Designing a minibinder against a Lactobacillales serine hydrolase

This site mixes nonpolar side chains, strand backbone and charged residues. The chemical problem is to cover the greasy parts while giving polar groups partners to replace the water they lose.

The target is a serine hydrolase from Lactobacillales, possibly one domain of it: MKDVLQFLNQLYQNRDQAPYSKMLTIMKGQQTRTKIPSQLPANTVVANKTGELADVENDVGIVFKDNDPFAIVVLTNQVQNPAAERQAIGALSLAAFQK

The starting binder has 86 residues: HLSLLEQLYRLLDGDADPRADGFEVELLRDLGDDGRPRLVRVEAEAERRGNTRRIRVRFEDDDGVVDVEIEFPDDSDPIEVRVRRR

In silico complex, binder last:
């Protein structure tokens, strides 16, 4: 969804200002790291927010890759195997990271 | 403040419009460039065949194309991921 992507861009572009810096600090402290962060190099800083409902696995965030920070949104539904879906999201994040 | 967090939460809860195939990916790169961040063209397809599922995602921009294919087996086998870069 483009609205989430635009929101993430706004967070990044205004990252030096409160309240945006506080929001990013919260998102960087996300303890659930099973999706976007899960397959990235261990020292990669990620500010992300997961979302889960029945059969839904979502993750959105900013990956602070050196020289190429990027925002990624992955929204999924009809999930039958949550662990596999989370692995898939991690694989997509890694592919974007290596691009 | 609460309005930023609520905005994000509402956007994520607003995914009550899931795609029929169940998979959507968006990517915005070069956030830190003085120029405008660049929207990557993403094409995503998912198909389900019985108890198996396949997802194909293509990331395309002026630097090239990355194709990712993910297969979900029908049992406890791990997913299979293939990545091609051009």
């Amino acid at each position: 969804m483009k609205d989430v992507l635009q929101f993430l861009n706004q967070l990044y572009q205004n990252r030096d200002q409160a309240p945006y810096s506080k929001m990013l600090t919260i998102m960087k402290g996300q303890q659930t790291r099973t999706k976007i962060p899960s397959q990235l190099p261990a020292n990669t800083v990620v500010a992300n927010k997961t979302g889960e409902l029945a059969d839904v696995e979502n993750d959105v965030g900013i990956v602070f890759k050196d020289n190429d920070p990027f925002a990624i949104v992955v929204l999924t539904n009809q999930v039958q195997n949550p662990a596999a879906e989370r692995q898939a999201i991690g694989a997509l994040s890694l592919a974007a990271f290596q691009k | 403040h609460l309005s930023l967090l609520e905005q994000l939460y509402r956007l994520l809860d607003g995914d009550a419009d899931p795609r029929a195939d169940g998979f959507e990916v968006e990517l915005l790169r070069d956030l830190g460039d003085d120029g405008r961040p660049r929207l990557v063209r993403v094409e995503a397809e998912a198909e389900r065949r019985g108890n198996t599922r396949r997802i194909r995602v293509r990331f395309e921009d002026d630097d090239g194309v990355v194709d990712v294919e993910i297969e979900f087996p029908d049992d406890s086998d791990p997913i299979e991921v293939r990545v091609r870069r051009r």

Structures and effects on binding are all computed, not measured. Substitutions are always in the binder, and each design is compared with the baseline, the best design so far. Initially, the binder's first strand pairs with target A71 to L75, its first helix lies by target F7 and M23, and its sheet covers the helix bearing target L92.

Problem. Is L4→W + F23→W + V81→Y a predicted upgrade over the baseline?

Solution. No, it is a sideways move. In a binder loop, W23 keeps phenylalanine's contacts, adds target A88 and I89, and hydrogen-bonds to target E85. However, W4 trades target F7, P19 and Y20 for M23, and the first helix loses other contacts. Y81 still meets target A91. Gains and losses may cancel.

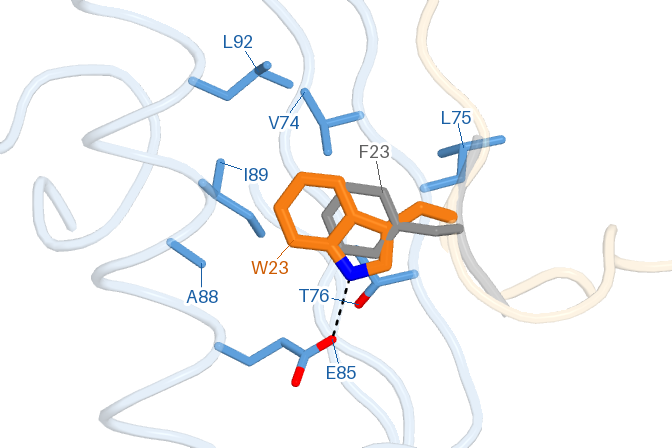
F23→W near target V74, E85 and L92, with the old side chain gray, the new one orange and target residues blue. The close-ups each come from a single predicted structure, whose polar contacts are dashed; the description keeps to bonds found in a majority of the models.

Problem. Claim: D17→H + D30→L is predicted to bind better than the baseline. Agree or disagree?

Solution. Agree, and both substitutions carry forward. Loop residue D30 lies close to the like-charged target D68. Leucine removes that repulsion, keeps the backbone bond to target P69, and nestles among target N9, Y12, I62, F70 and A71. Position 17 has no lasting contact before or after, so position 30 is the likelier cause, though it is not tested alone.

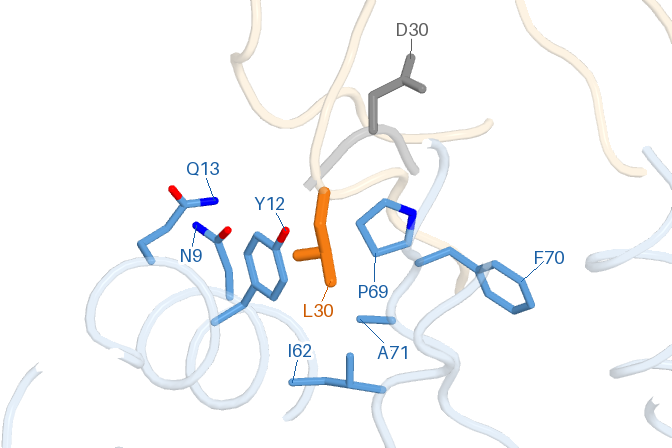
D30→L among target Y12, I62, F70 and A71.

Problem. Label L4→V + G64→N + F72→L as a predicted gain, loss or neutral change.

Solution. Neutral. Helix residue V4 keeps target F7 and swaps target Y20 for M23. In the fourth strand, N64 loses glycine's backbone bond to target K99, while L72 retains target A84, E85 and A88, suggesting that this patch needs no aromatic ring.

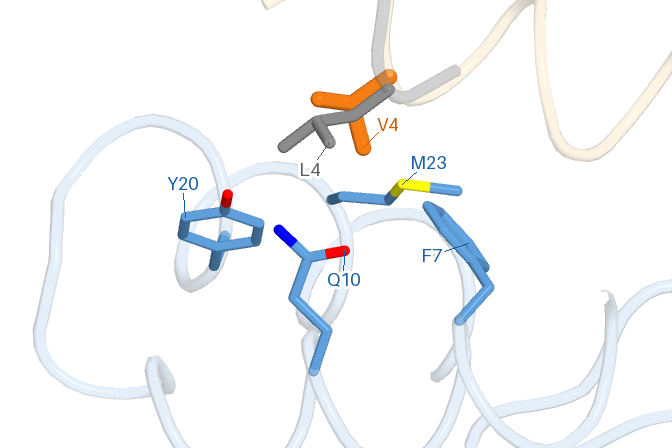
L4→V beside target F7, Y20 and M23.

Problem. Is R19→Q + E24→Q + E60→M expected to enhance or reduce affinity?

Solution. It is expected to do neither. Q19 loses a loop backbone bond to target N77, and position 60 goes from marginal contact to none. Q24 leaves target M1 but keeps its backbone pairing with target L75, which may matter more than its side chain.

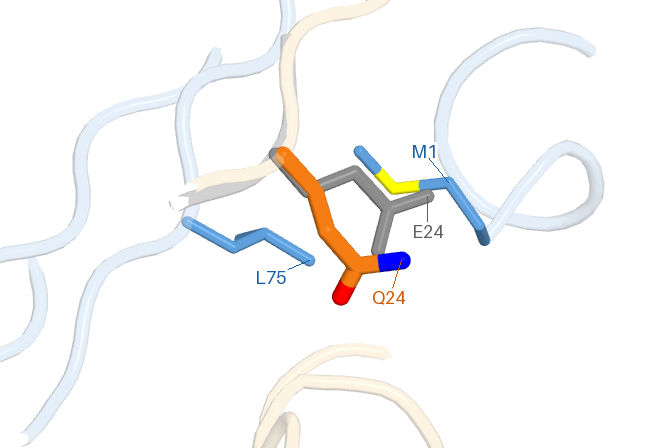
E24→Q beside target M1 and L75.

Problem. Is H1→F + P18→H + L30→N likely to hurt the modelled interaction?

Solution. No, it probably stays the same. F1 settles against target P19, and H18 makes no lasting contact. N30 gives up leucine's nonpolar contacts but keeps the backbone bond to target P69 and regains one to target D68. Since asparagine is uncharged, removing aspartate's charge may explain the earlier gain better than added packing does, although F1 could be compensating.

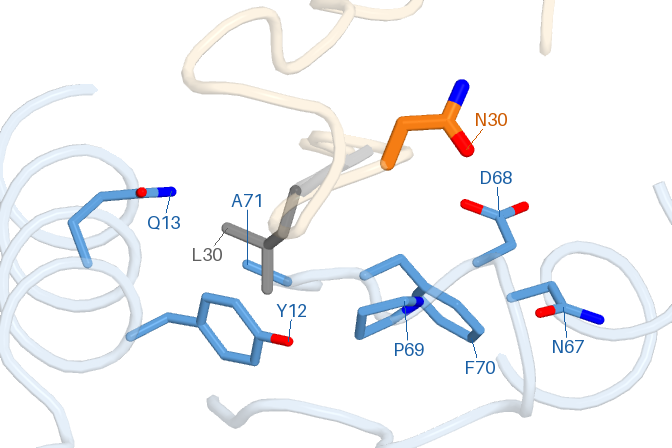
L30→N near target Y12, D68 and P69.

Problem. Is Q7→V + R85→I a predicted upgrade?

Solution. No, the model rates it level with the baseline. Helix residue V7 sits against target F7, which glutamine only grazes. In the last strand, I85 loses arginine's contact with target Q98 and only brushes target A95. One small contact seems to replace another.

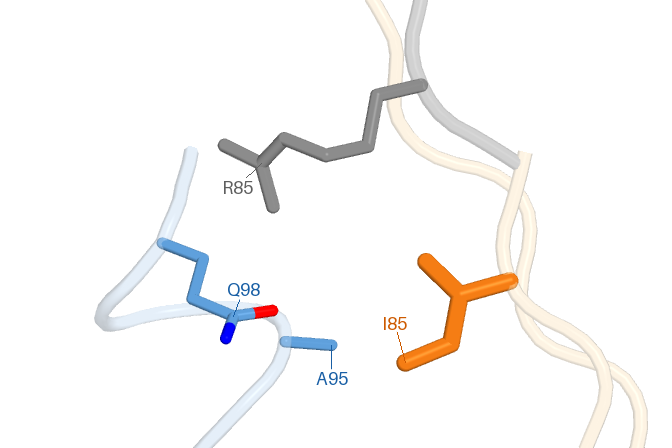
R85→I near target A95 and Q98, with the old binder overlaid on the new pose.

Problem. Claim: L5→I + V25→I + L31→V improves predicted binding. Agree or disagree?

Solution. Disagree; it is about equal. Helix residue I5 adds target I26, strand residue I25 adds target L92, and loop residue V31 keeps target Y12 and P69. These conservative swaps preserve the nonpolar chemistry, and the extra contacts bring no evident benefit.

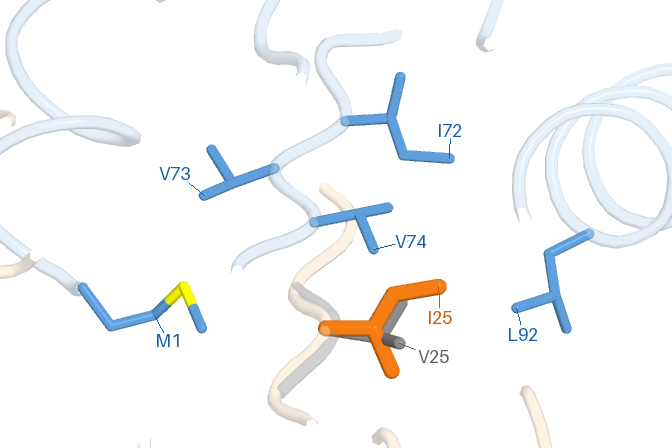
V25→I near target V74 and L92.

Problem. Is L4→Y + A20→I + L39→F a gain, a loss or neutral in the model?

Solution. Neutral. Y4 keeps leucine's contacts and adds a hydrogen bond to target Y20. In the loops, I20 rests against target T76 and N77, its backbone bond moving from target Q78 to N77, and F39 reaches target L5. The contacts do not explain why these additions fail to register.

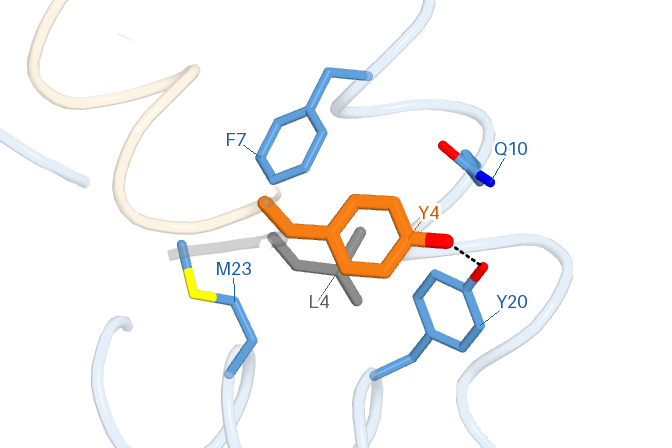
L4→Y beside target F7 and Y20.

Problem. Should L12→D + L27→V + F59→Q be expected to raise or lower affinity?

Solution. Neither is expected. Helix residue D12 exchanges nonpolar contact with target V60 for a salt bridge to target K49. In the sheet, V27 keeps target I72 but loses F70 and A96, and Q59 largely withdraws from target A96 and K99. Binder R29 moves in against target F70 and A96, perhaps compensating.

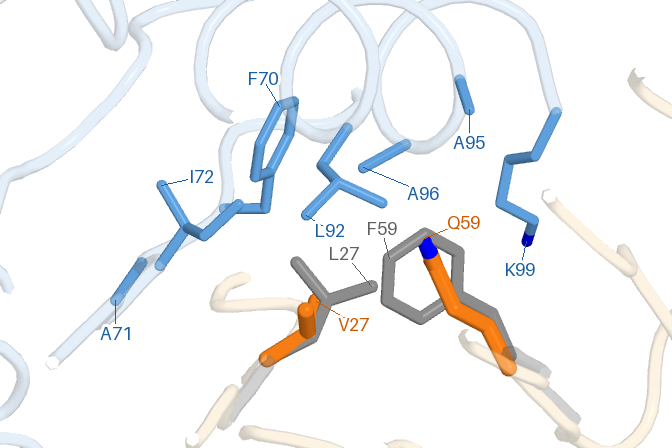
L27→V + F59→Q near target F70, I72, A96 and K99.

Problem. Would P18→L + R53→D be predicted to harm the interaction?

Solution. No, it probably holds steady. Loop position 18 remains marginal, skimming target L75 instead of N77. In the third strand, D53 loses arginine's salt bridge to target E85. That bridge appears dispensable, perhaps because water competes well for both charges.

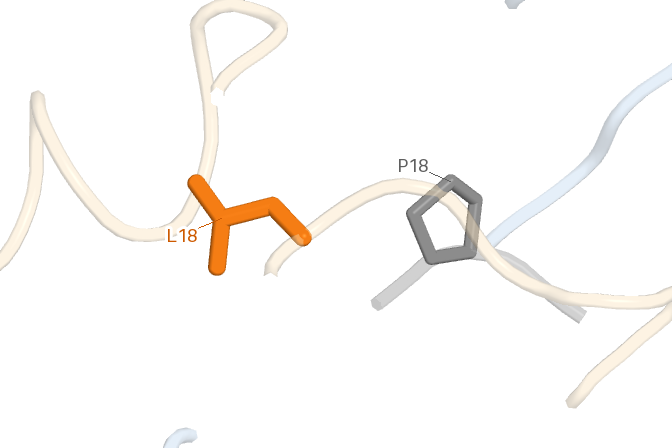
P18→L, with the old binder overlaid on the new pose and no target residue near enough to draw.

Problem. Does L4→M + L12→S + G22→F upgrade predicted binding?

Solution. No, it is a sideways step. Flexible M4 adds target M23, although binder L8 loses that contact. Small, polar S12 lets go of target V60. Loop residue F22 lies against target N77 and keeps the backbone pairing there. Contact is mostly redistributed.

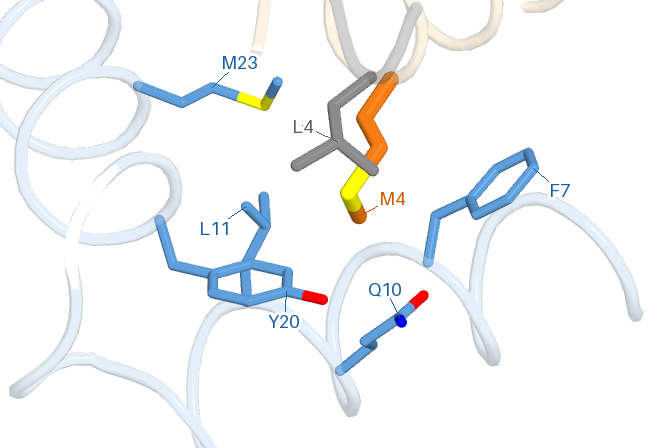
L4→M beside target F7, Y20 and M23.

Problem. Claim: E26→Q + L31→G + I79→V is a better binder in the model. Agree or disagree?

Solution. Disagree; the two are comparable. Strand residue Q26 keeps its pairing with target V73 and hydrogen-bonds to the backbone of target M1. In the loops, G31 gives up target Y12 and most contact with P69, while V79 keeps target A84 and Q87 but loses A88. Neither trimmed side chain looks essential.

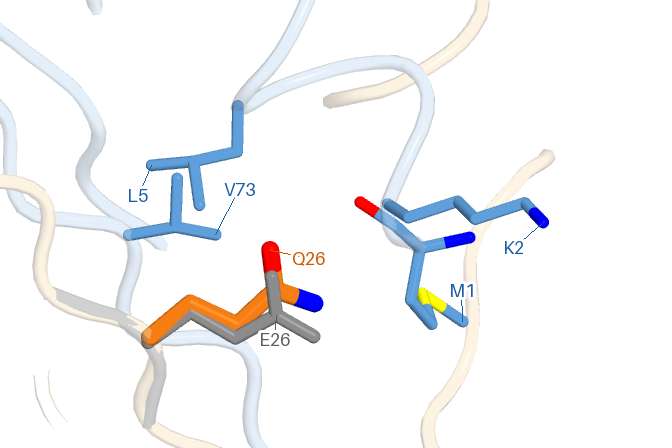
E26→Q near target M1, L5 and V73.

Problem. Label the predicted effect of E24→L + L27→D + L30→P as gain, loss or neutral.

Solution. Loss. L24 keeps its pairing with target L75, but D27 puts a charge by the nonpolar target F70, I72 and A96 and loses leucine's grip on them. P30 loses both its packing and the backbone bond to target P69, as proline has no amide hydrogen to donate. The tolerated V27 is still nonpolar and N30 keeps that bond, so the charge, the proline or both are plausible causes.

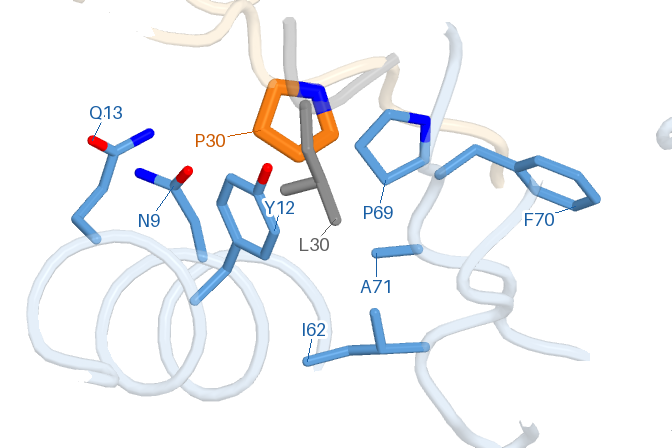
L30→P near target Y12, P69 and F70.

Problem. Is A20→L + P37→R + I79→R expected to strengthen or weaken binding?

Solution. Neither, by prediction. L20 loses the backbone bond to target Q78, R37 leaves target N9, and R79 abandons target A84 and A88 while only grazing Q87. These loop contacts may be peripheral, and new ones from binder R53 to target N77 and E85 could offset them.

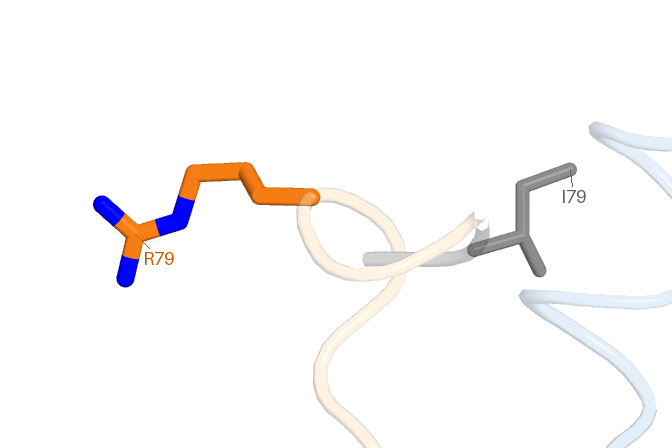
I79→R, with the old binder overlaid on the new pose and no target residue within drawing range.

Problem. Is Q7→L + P18→R + I79→V likely to hurt predicted binding?

Solution. No, it should help, and this design becomes the baseline. L7 has no lasting contact, and V79 loses target A88, as in an earlier neutral design. R18, replacing a proline that skims target N77, bonds through its backbone to target N58. So does binder A16, while binder R19 gains target V56 and a salt bridge to target D55. The loop appears to reseat. Histidine and leucine at 18 bring no gain in their designs, so removing proline is probably not the whole explanation.

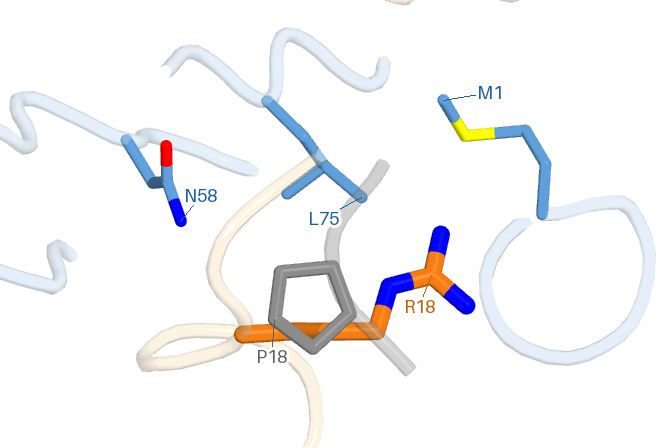
P18→R near target M1, N58 and L75, with the old binder overlaid on the new pose.

Problem. Is E26→Q + I55→T + G64→S a predicted upgrade over the baseline?

Solution. No, it is a downgrade. Q26 loses target M1 but stays paired with V73, T55 loses faint contact with target E85 and A88, and S64 hydrogen-bonds to target K99 in place of glycine's backbone. Binder A16 and R18 both lose their bonds to target N58, which may account for the decline. Q26 is tolerated in an earlier design, and no single substitution can be blamed.

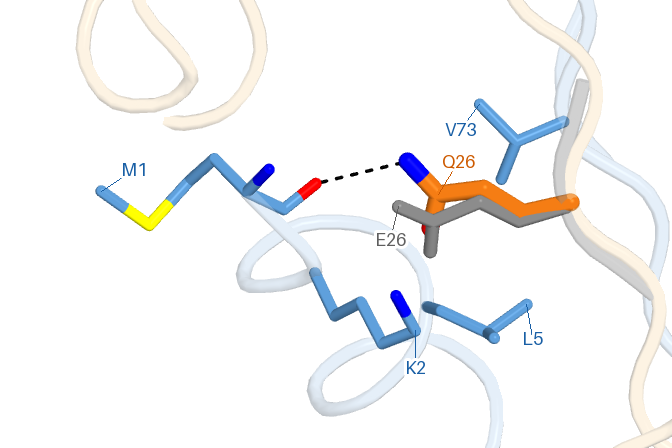
E26→Q beside target M1, K2, L5 and V73.

Problem. Claim: L5→V + D15→L + A16→V outperforms the baseline in predicted binding. Agree or disagree?

Solution. Agree, and all three helix substitutions are kept. V5 exchanges target M23 for P19 while retaining K22. L15 offers target V4 a nonpolar partner in place of a charge. V16 keeps the backbone bond to target N58 and adds contact with target K49, T50 and V60, while binder R18 gains a salt bridge to target D3. A better nonpolar fit at the helix end is a reasonable inference, though the substitutions share the credit.

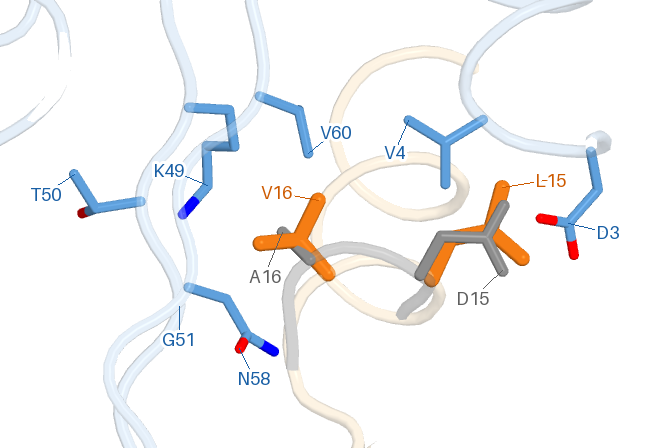
A16→V + D15→L near target V4, K49, N58 and V60.

This design is the best overall, with a confidently modelled interface and far better predicted binding than the start. It carries L5→V + Q7→L + D15→L + A16→V + D17→H + P18→R + D30→L + I79→V.

Its sequence is: HLSLVELLYRLLDGLVHRRADGFEVELLRLLGDDGRPRLVRVEAEAERRGNTRRIRVRFEDDDGVVDVEIEFPDDSDPVEVRVRRR

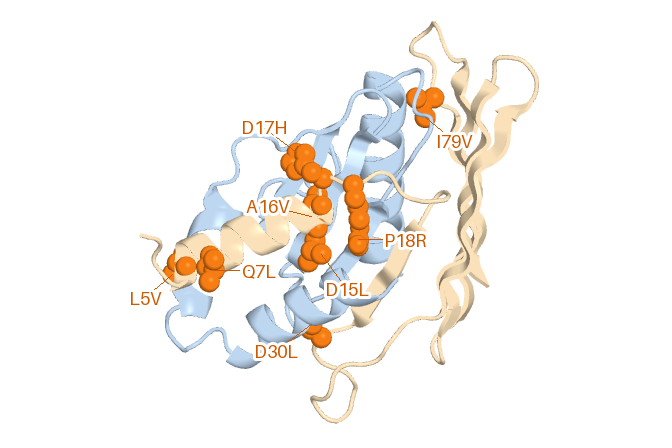
The final complex, target pale blue and binder pale orange, with side chains that differ from the start as orange spheres.

The predictions favor a binder whose positions 24, 26, 28 and 30 pair through their backbones with target L75, V73, A71 and P69. Position 27 suits a nonpolar side chain facing target I72, and position 30 an uncharged residue that can donate a backbone hydrogen bond, such as leucine. Nonpolar binder residues 23, 57, 68 and 70 cover target L92, while L8 and L12 cover target F7 and M23.

At the helix end, the predictions favor nonpolar residues at 15 and 16 against target V4 and V60, backbone bonds from 16 and 18 to target N58, and arginines at 18 and 19 opposite target D3 and D55. They argue against aspartate beside target D68, against combining a charge at 27 with proline at 30, and against changes that dislodge the loop from target N58. Extra bulk at binder positions 4, 23 or 39 shows no predicted benefit in the combinations tried.